The target was an OmpH family outer membrane protein from Flavobacteriaceae.

Target sequence: MKITALLLFLTLTFSHAQQYPPVTDGSKAIEAKADSISDAYDRELAMTAKQKALFKLKVEDYLIRRQKVESMYDGREELTALVELQAQETLDMNDILTRIQMQVYKKIKPEIQPLKIVKQK

Starting binder, a nanobody numbered sequentially along its chain: QVQLVESGGGLVQAGGSLRLSCAASGFISSSPIMRWYRQAPGKEREWVAAIISASGSTYYADSVKGRFTISRDNAKNTVYLQMNSLKPEDTAVYYCNVKQTGPGGEEINYWGQGTQVTVSA

Structure prediction before any mutation:
């Protein structure tokens, strides 16, 4: 009895050779921006590792929401929606930061995350 | 400057499909927002869809969600609007738009000439 089982492993390795292109989306750019923002805040807030991870996720969520607003609106309507998003982000940070950290967060937010005025010409 | 040329409009029966194209040249921003608007006779111009050039994220008006797909060919600086399950209510002049930030932080919009889409009952 001659059993050649040598070819079974070759088929498994070549199944994954059909590569999909790497997913190139803005989630990597948003993650990098959220890291930069979170690091800037952490220099003043001294967050725990758990706080910083949650903080970064919240910043990512609001960066995505900001992109949607910028896609749909222009001018004054856009500004109004962005102001509302910033206020909501600030409220959400109460679930992550201590009371003392929140006081500092609110004080430095205009410097780290300025609300830019966008005007229609 | 930025120049936009739409094409692909025409006459189609309800339930049919069309694909609009917008060829863009002269981009000066690394992350423009590319959009489709439409204007029916006697109505105000309305937002239809957007794609964020850097991330590939897409957004749609509720009236077209699930029927229209915006996409981009990075190599050709071309944006597409695939319109499926067309309804007479989709009859309009369709405009391509590019939104970007100018040197002073101002919001700048560029518009194409428009392409007519007519959907017969």

All structures and binding effects described here were computed, not measured.

## Design 1: Arg35 and Tyr59

The first design made two changes to the starting binder, Arg35→Met and Tyr59→Val. Arg35, in CDR1, had formed a salt bridge with target Asp74 and a hydrogen bond to the backbone of Ser71. Tyr59, in CDR2, had rested against target Lys68 and Ser71.

The pair was predicted to make the binder far less sticky, so the starting sequence remained the baseline, the best design so far. No reliable binding pose emerged. Methionine cannot form a salt bridge and valine offers much less surface than tyrosine, so either change could have been responsible.

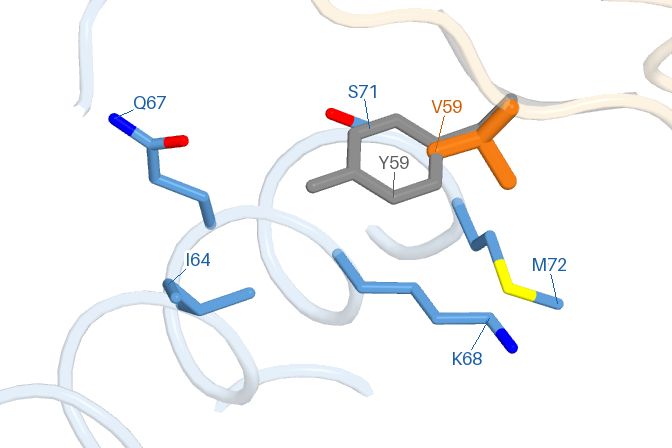
Tyr59→Val laid onto the baseline pose near target Gln67, Lys68 and Ser71, with the old side chain gray, the new one orange and target residues blue. In every panel, a dashed line is a polar contact in that particular model; the text goes by what most predictions agree on, which may be fewer bonds.

## Design 2: Tyr59

Tyr59→Arg replaced the ring lying against target Lys68 and Ser71 with a flexible, positive side chain. It was predicted to reduce affinity relative to the baseline and was dropped. The variant could not be placed with confidence, but losing the ring and bringing a like charge toward Lys68 were both plausible costs.

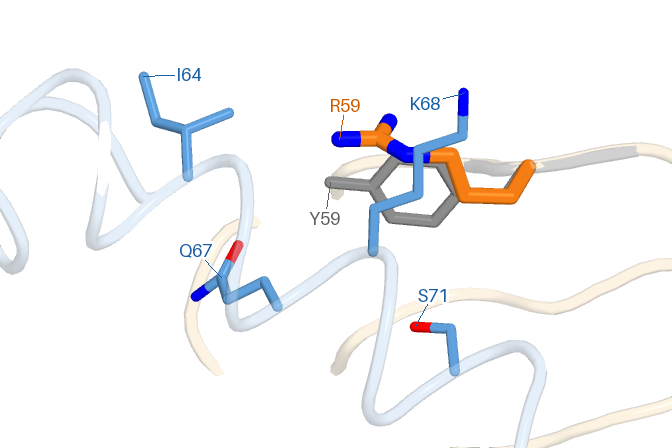
Tyr59→Arg laid onto the baseline pose beside target Ile64, Gln67, Lys68 and Ser71.

## Design 3: Ala50

Ala50→Met lengthened a small CDR2 side chain that had touched target Ser71. The variant showed much weaker predicted binding and was set aside. Its pose was uncertain. An alanine in contact with the target implies a close approach, so methionine probably had too little room.

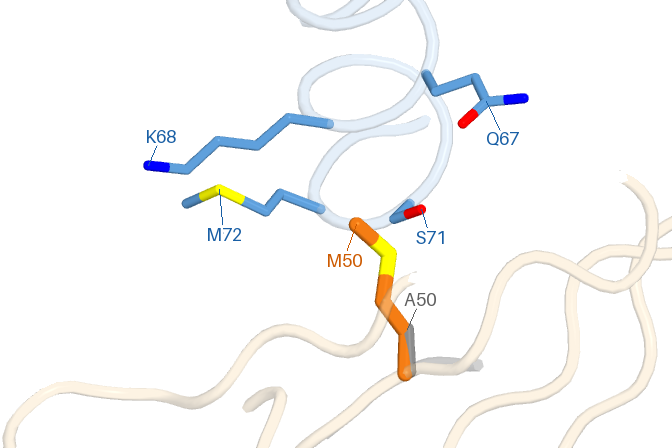
Ala50→Met laid onto the baseline pose near target Gln67, Lys68, Ser71 and Met72.

## Design 4: Tyr59

Tyr59→Leu put a branched hydrocarbon where the ring had met target Lys68 and Ser71. The binder carrying it fell far short of the baseline in predicted binding and was discarded. No dependable pose was found. Hydrophobicity alone apparently could not substitute for tyrosine's flat face and polar tip.

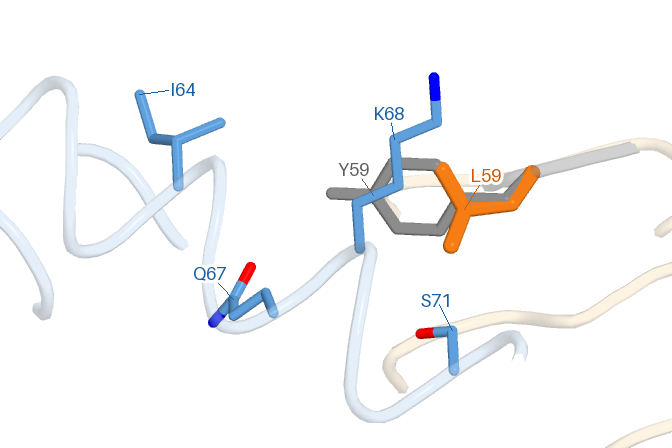
Tyr59→Leu laid onto the baseline pose beside target Ile64, Gln67, Lys68 and Ser71.

## Design 5: Lys99

Lys99→Asn shortened and neutralized a CDR3 residue. The lysine had formed salt bridges with target Asp74 and Glu78, and hydrogen bonds to the backbone of Glu70 and Tyr73.

The change pushed predicted binding sharply downward, and lysine stayed. The complex could not be modelled reliably. Asparagine probably lacked both the reach and the charge to serve this cluster of acids and backbone oxygens.

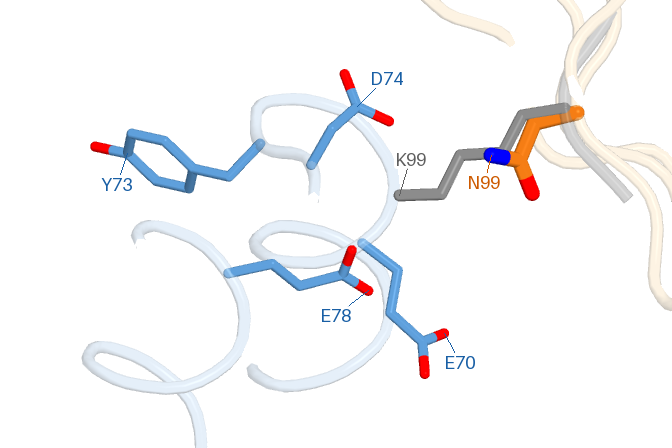
Lys99→Asn laid onto the baseline pose near target Glu70, Tyr73, Asp74 and Glu78.

## Design 6: Ala50

Ala50→Val added modest bulk at the contact with target Ser71. It made the binder less sticky in the prediction and was not kept. The pose was again unresolved, but valine cost less than methionine had, as would be expected if space here were tight.

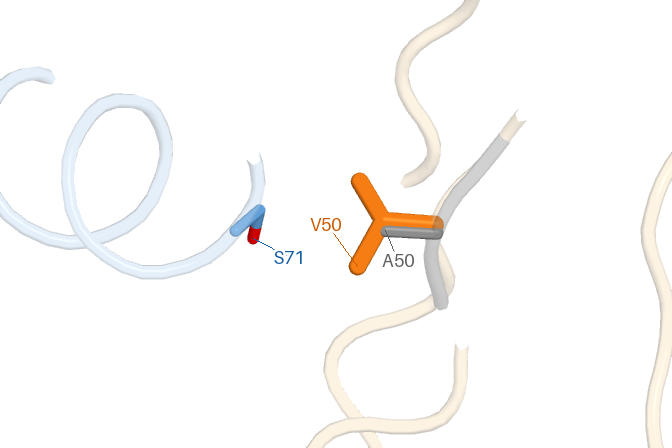
Ala50→Val laid onto the baseline pose next to target Ser71.

## Design 7: Tyr59

Tyr59→Lys placed a long chain ending in an amine where tyrosine had touched target Lys68 and Ser71. Affinity was predicted to fall below the baseline's, and tyrosine stayed. No convincing pose was obtained. Both lysine and arginine had cost less than the uncharged leucine, so repulsion from Lys68 could not be the whole explanation. The missing ring was the common factor.

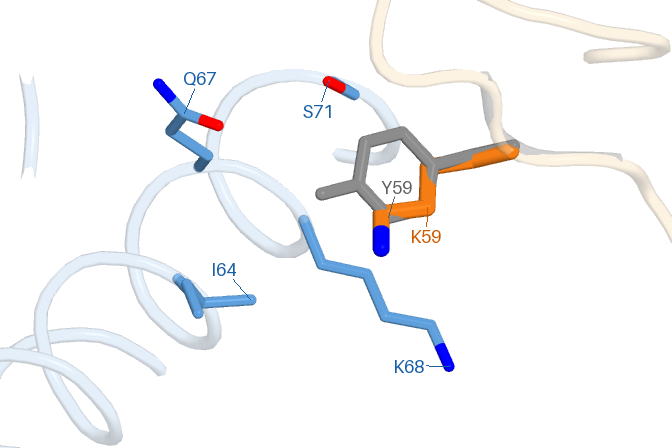
Tyr59→Lys laid onto the baseline pose beside target Ile64, Gln67, Lys68 and Ser71.

## Design 8: Ile52 and Thr101

This design combined Ile52→Phe in CDR2 with Thr101→Asp in CDR3. Ile52 had leaned on target Gln67, while Thr101 had made no consistent contact.

The variant showed improved predicted binding and became the baseline, with both changes carried forward. Phe52 kept the Gln67 contact, and Asp101 formed a salt bridge with target Lys116. Binder Arg35 and Trp47 now pressed against target Ser71, while Tyr59 lost touch with it. The broader ring and the new charge pair could each have helped, but their contributions were not separated.

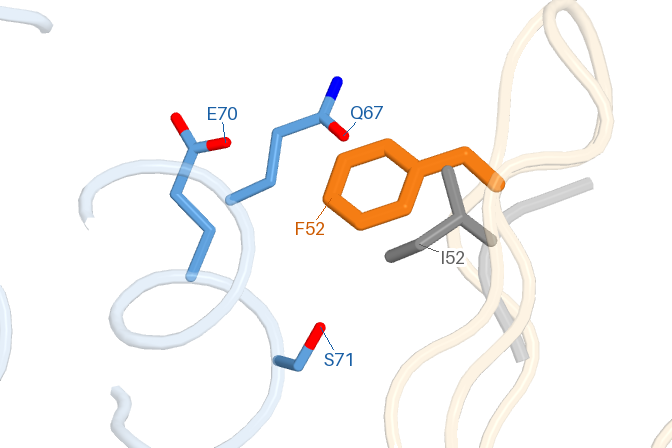
Ile52→Phe with target Gln67, Glu70 and Ser71.

## Design 9: Arg35

Arg35→Gln removed the charge from a residue that had paired with target Asp74, lain against Ser71 and hydrogen-bonded to its backbone. The binder carrying it was predicted to underperform the baseline by a wide margin, and arginine stayed. There was no trustworthy pose to inspect. Since this change came alone, it pointed directly to Arg35: a shorter, neutral hydrogen-bond donor was apparently not enough.

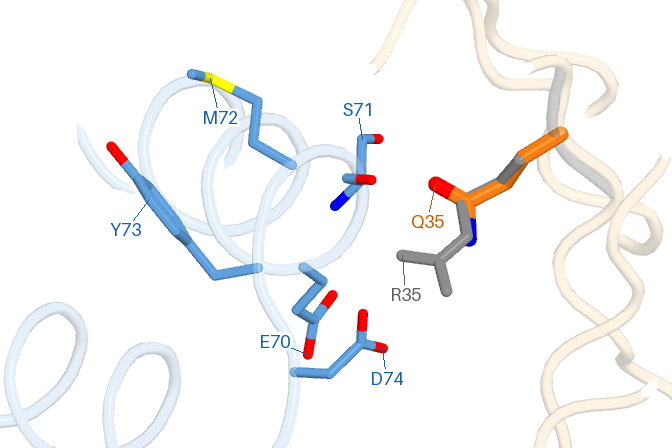
Arg35→Gln laid onto the baseline pose near target Glu70, Ser71 and Asp74.

## Design 10: Pro32

Pro32→Ala changed a CDR1 residue that had no lasting contact with the target. It moved predicted binding upward and joined the baseline. Alanine made no regular contact either, so the contacts did not explain the gain. Removing proline's backbone constraint may have let the loop settle more favorably.

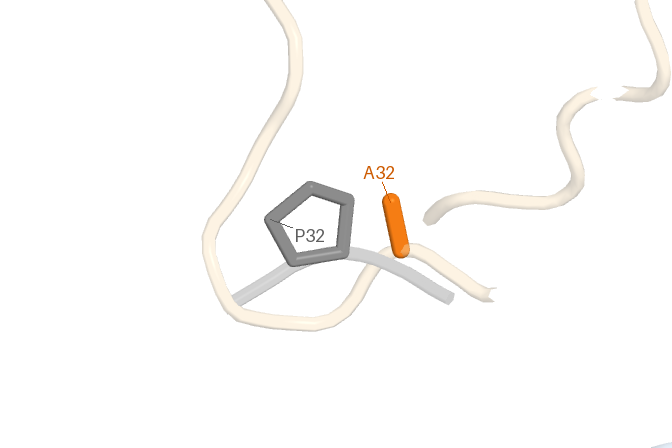
Pro32→Ala, with no target residue close enough to be drawn.

## Design 11: Arg35 and Ser57

Arg35→Thr was paired with Ser57→Thr in CDR2. Arg35 had engaged target Ser71 and Asp74, and Ser57 had hydrogen-bonded to target Gln67.

Together they left the binder far less sticky in the prediction, and neither was kept. The variant found no well-defined pose. Losing arginine was the likelier cause, given design 9, although the extra methyl group at position 57 was never assessed alone.

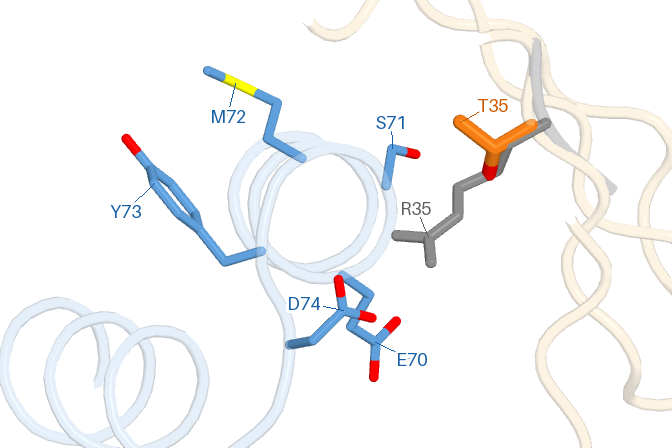
Arg35→Thr laid onto the baseline pose near target Glu70, Ser71 and Asp74.

## Design 12: Tyr59 and Asn109

Tyr59→Arg returned on the newer baseline, alongside Asn109→Thr in CDR3. By now Tyr59 hydrogen-bonded to target Gln67 and lay against Gln67 and Lys68. Asn109 only grazed target Asp74.

The pair was predicted to lower affinity and was dropped. Arg59 kept the hydrogen bond and touched Ser71, but no longer packed against Gln67 or Lys68. Thr109 remained marginal. Binder Lys65 also ceased to sit near the like-charged target Lys68, without rescuing the design. The lost ring packing was the likeliest cause, consistent with design 2.

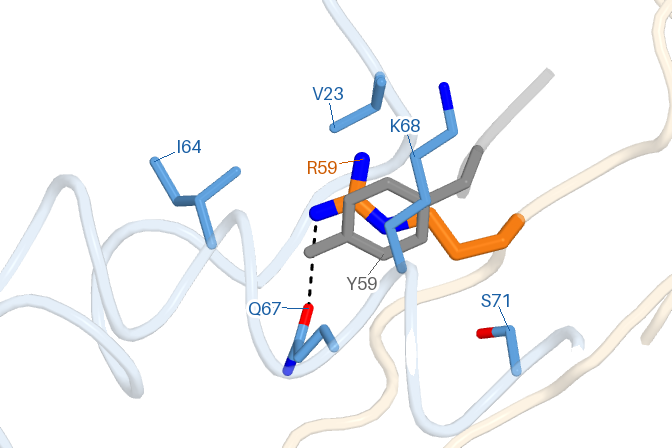
Tyr59→Arg with target Ile64, Gln67, Lys68 and Ser71.

## Design 13: Ser55

Ser55→Asp altered a CDR2 residue that now only brushed target Thr24, Asp25, Gly26, Ala29 and Gln67. The variant showed stronger modelled binding and became the baseline.

Asp55 settled against target Ala29 and hydrogen-bonded to Gln67. The salt bridge from binder Asp101 to target Lys116, which had lapsed in the preceding baseline, reappeared. Aspartate's extra reach and hydrogen-bond-accepting oxygens probably turned a loose approach into a defined contact.

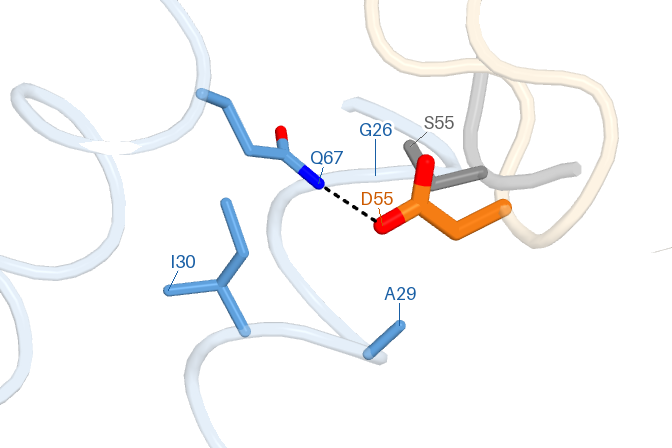
Ser55→Asp with target Gly26, Ala29, Ile30 and Gln67.

## Design 14: Ser31 and Tyr59

Ser31→Thr in CDR1 was combined with Tyr59→His. Ser31 had made no persistent contact, whereas Tyr59 had hydrogen-bonded to target Gln67 and packed against Gln67 and Lys68.

This binder roughly matched the baseline in predicted binding, so the baseline stood. His59 reproduced tyrosine's contacts and Thr31 added none, while the salt bridge between binder Asp101 and target Lys116 disappeared. Histidine is also a flat ring capable of hydrogen bonding, which probably explained why it was tolerated.

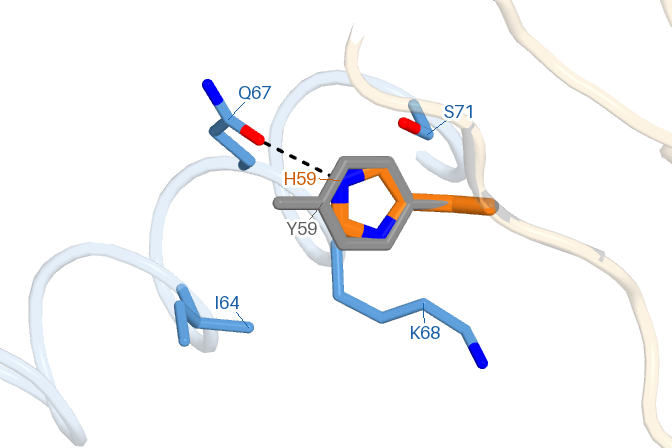
Tyr59→His, with the old binder laid onto the new pose, beside target Gln67, Lys68 and Ser71.

## Design 15: Glu107

Glu107→His removed a CDR3 negative charge that sat near target Asp74 and Glu78, which are also negative. The glutamate had also hydrogen-bonded to the backbone of target Gly75, touched Val118 and formed a backbone-to-backbone hydrogen bond with Lys119.

The change drove predicted binding downward and was not adopted. His107 made only a glancing contact with Glu78, although binder Lys99 gained packing against Asp74. The lost contacts probably outweighed any relief from repulsion, a reminder to check everything a residue does before judging it by its charge.

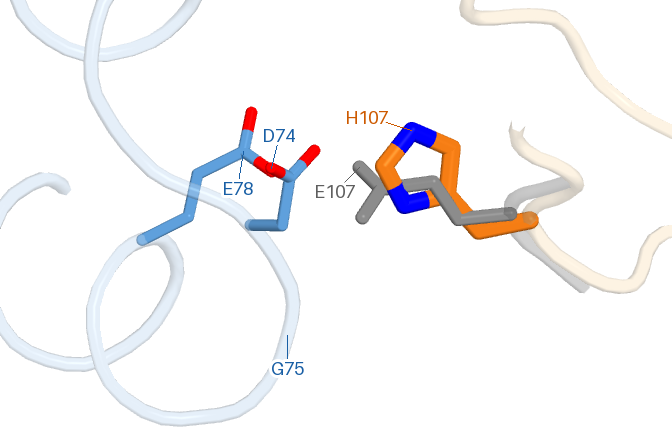
Glu107→His, with the old binder laid onto the new pose, near target Asp74, Gly75 and Glu78.

## Design 16: Arg35 and Phe52

Arg35→Glu reversed the charge of the residue engaging target Ser71 and Asp74. Phe52→Ile restored the original side chain where the ring had come to rest against target Gln67 and Glu70.

The pair was predicted to make the binder much less sticky and was discarded. No credible pose resulted. Glutamate would be expected to repel Asp74, and every design lacking Arg35 had fared poorly, so this result revealed little about position 52.

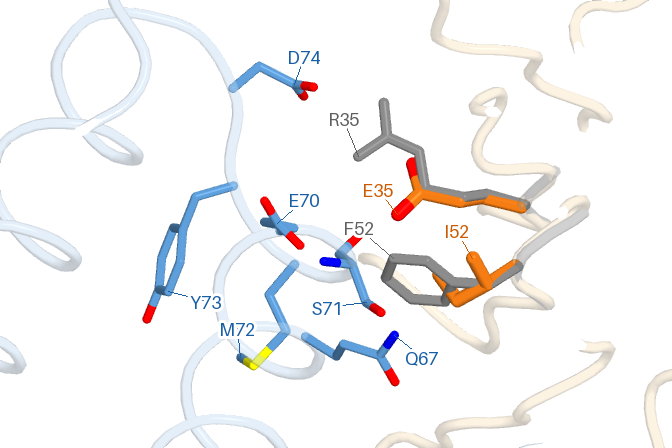
Arg35→Glu and Phe52→Ile laid onto the baseline pose near target Gln67, Glu70, Ser71 and Asp74.

## The best design and what the target favored

Design 13 was the best overall, carrying Pro32→Ala, Ile52→Phe, Ser55→Asp and Thr101→Asp. Its predicted binding was far better than the starting binder's, though its interface was modelled with only moderate confidence.

Final sequence: QVQLVESGGGLVQAGGSLRLSCAASGFISSSAIMRWYRQAPGKEREWVAAIFSADGSTYYADSVKGRFTISRDNAKNTVYLQMNSLKPEDTAVYYCNVKQDGPGGEEINYWGQGTQVTVSA

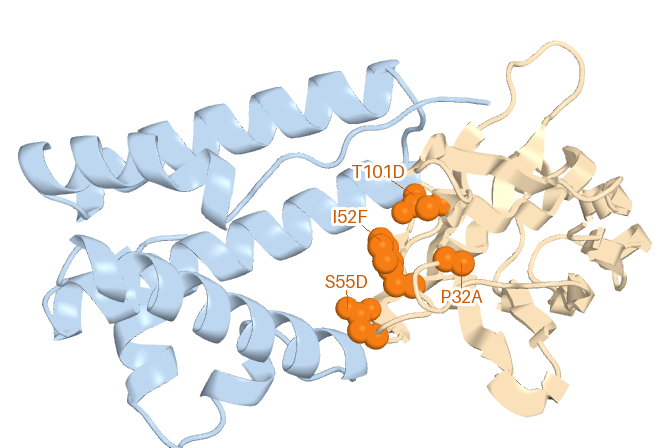
The whole final complex, with the target pale blue, the binder pale orange and side chains that differ from the start shown as orange spheres.

The predictions favored long, positive side chains at binder positions 35 and 99, where arginine and lysine engaged target Asp74 and nearby backbone, with lysine also reaching Glu78. Against the target helix bearing Gln67 and Ser71, they favored a small alanine at 50 and a polar aromatic ring at 59, either tyrosine or apparently histidine. Framework Trp47 also lay on this helix but was never varied.

At the edges, the predictions favored aspartate at 55 for target Ala29 and Gln67, glutamate at 107 for Gly75, Val118 and Lys119, and alanine over proline at 32. Phe52 and Asp101 were supported only as a pair, and the latter's salt bridge to target Lys116 came and went. The changes they argued against were removing the positive charge at 35 or 99, adding bulk at 50, using a non-aromatic side chain at 59, and giving up Glu107's contacts merely to relieve repulsion.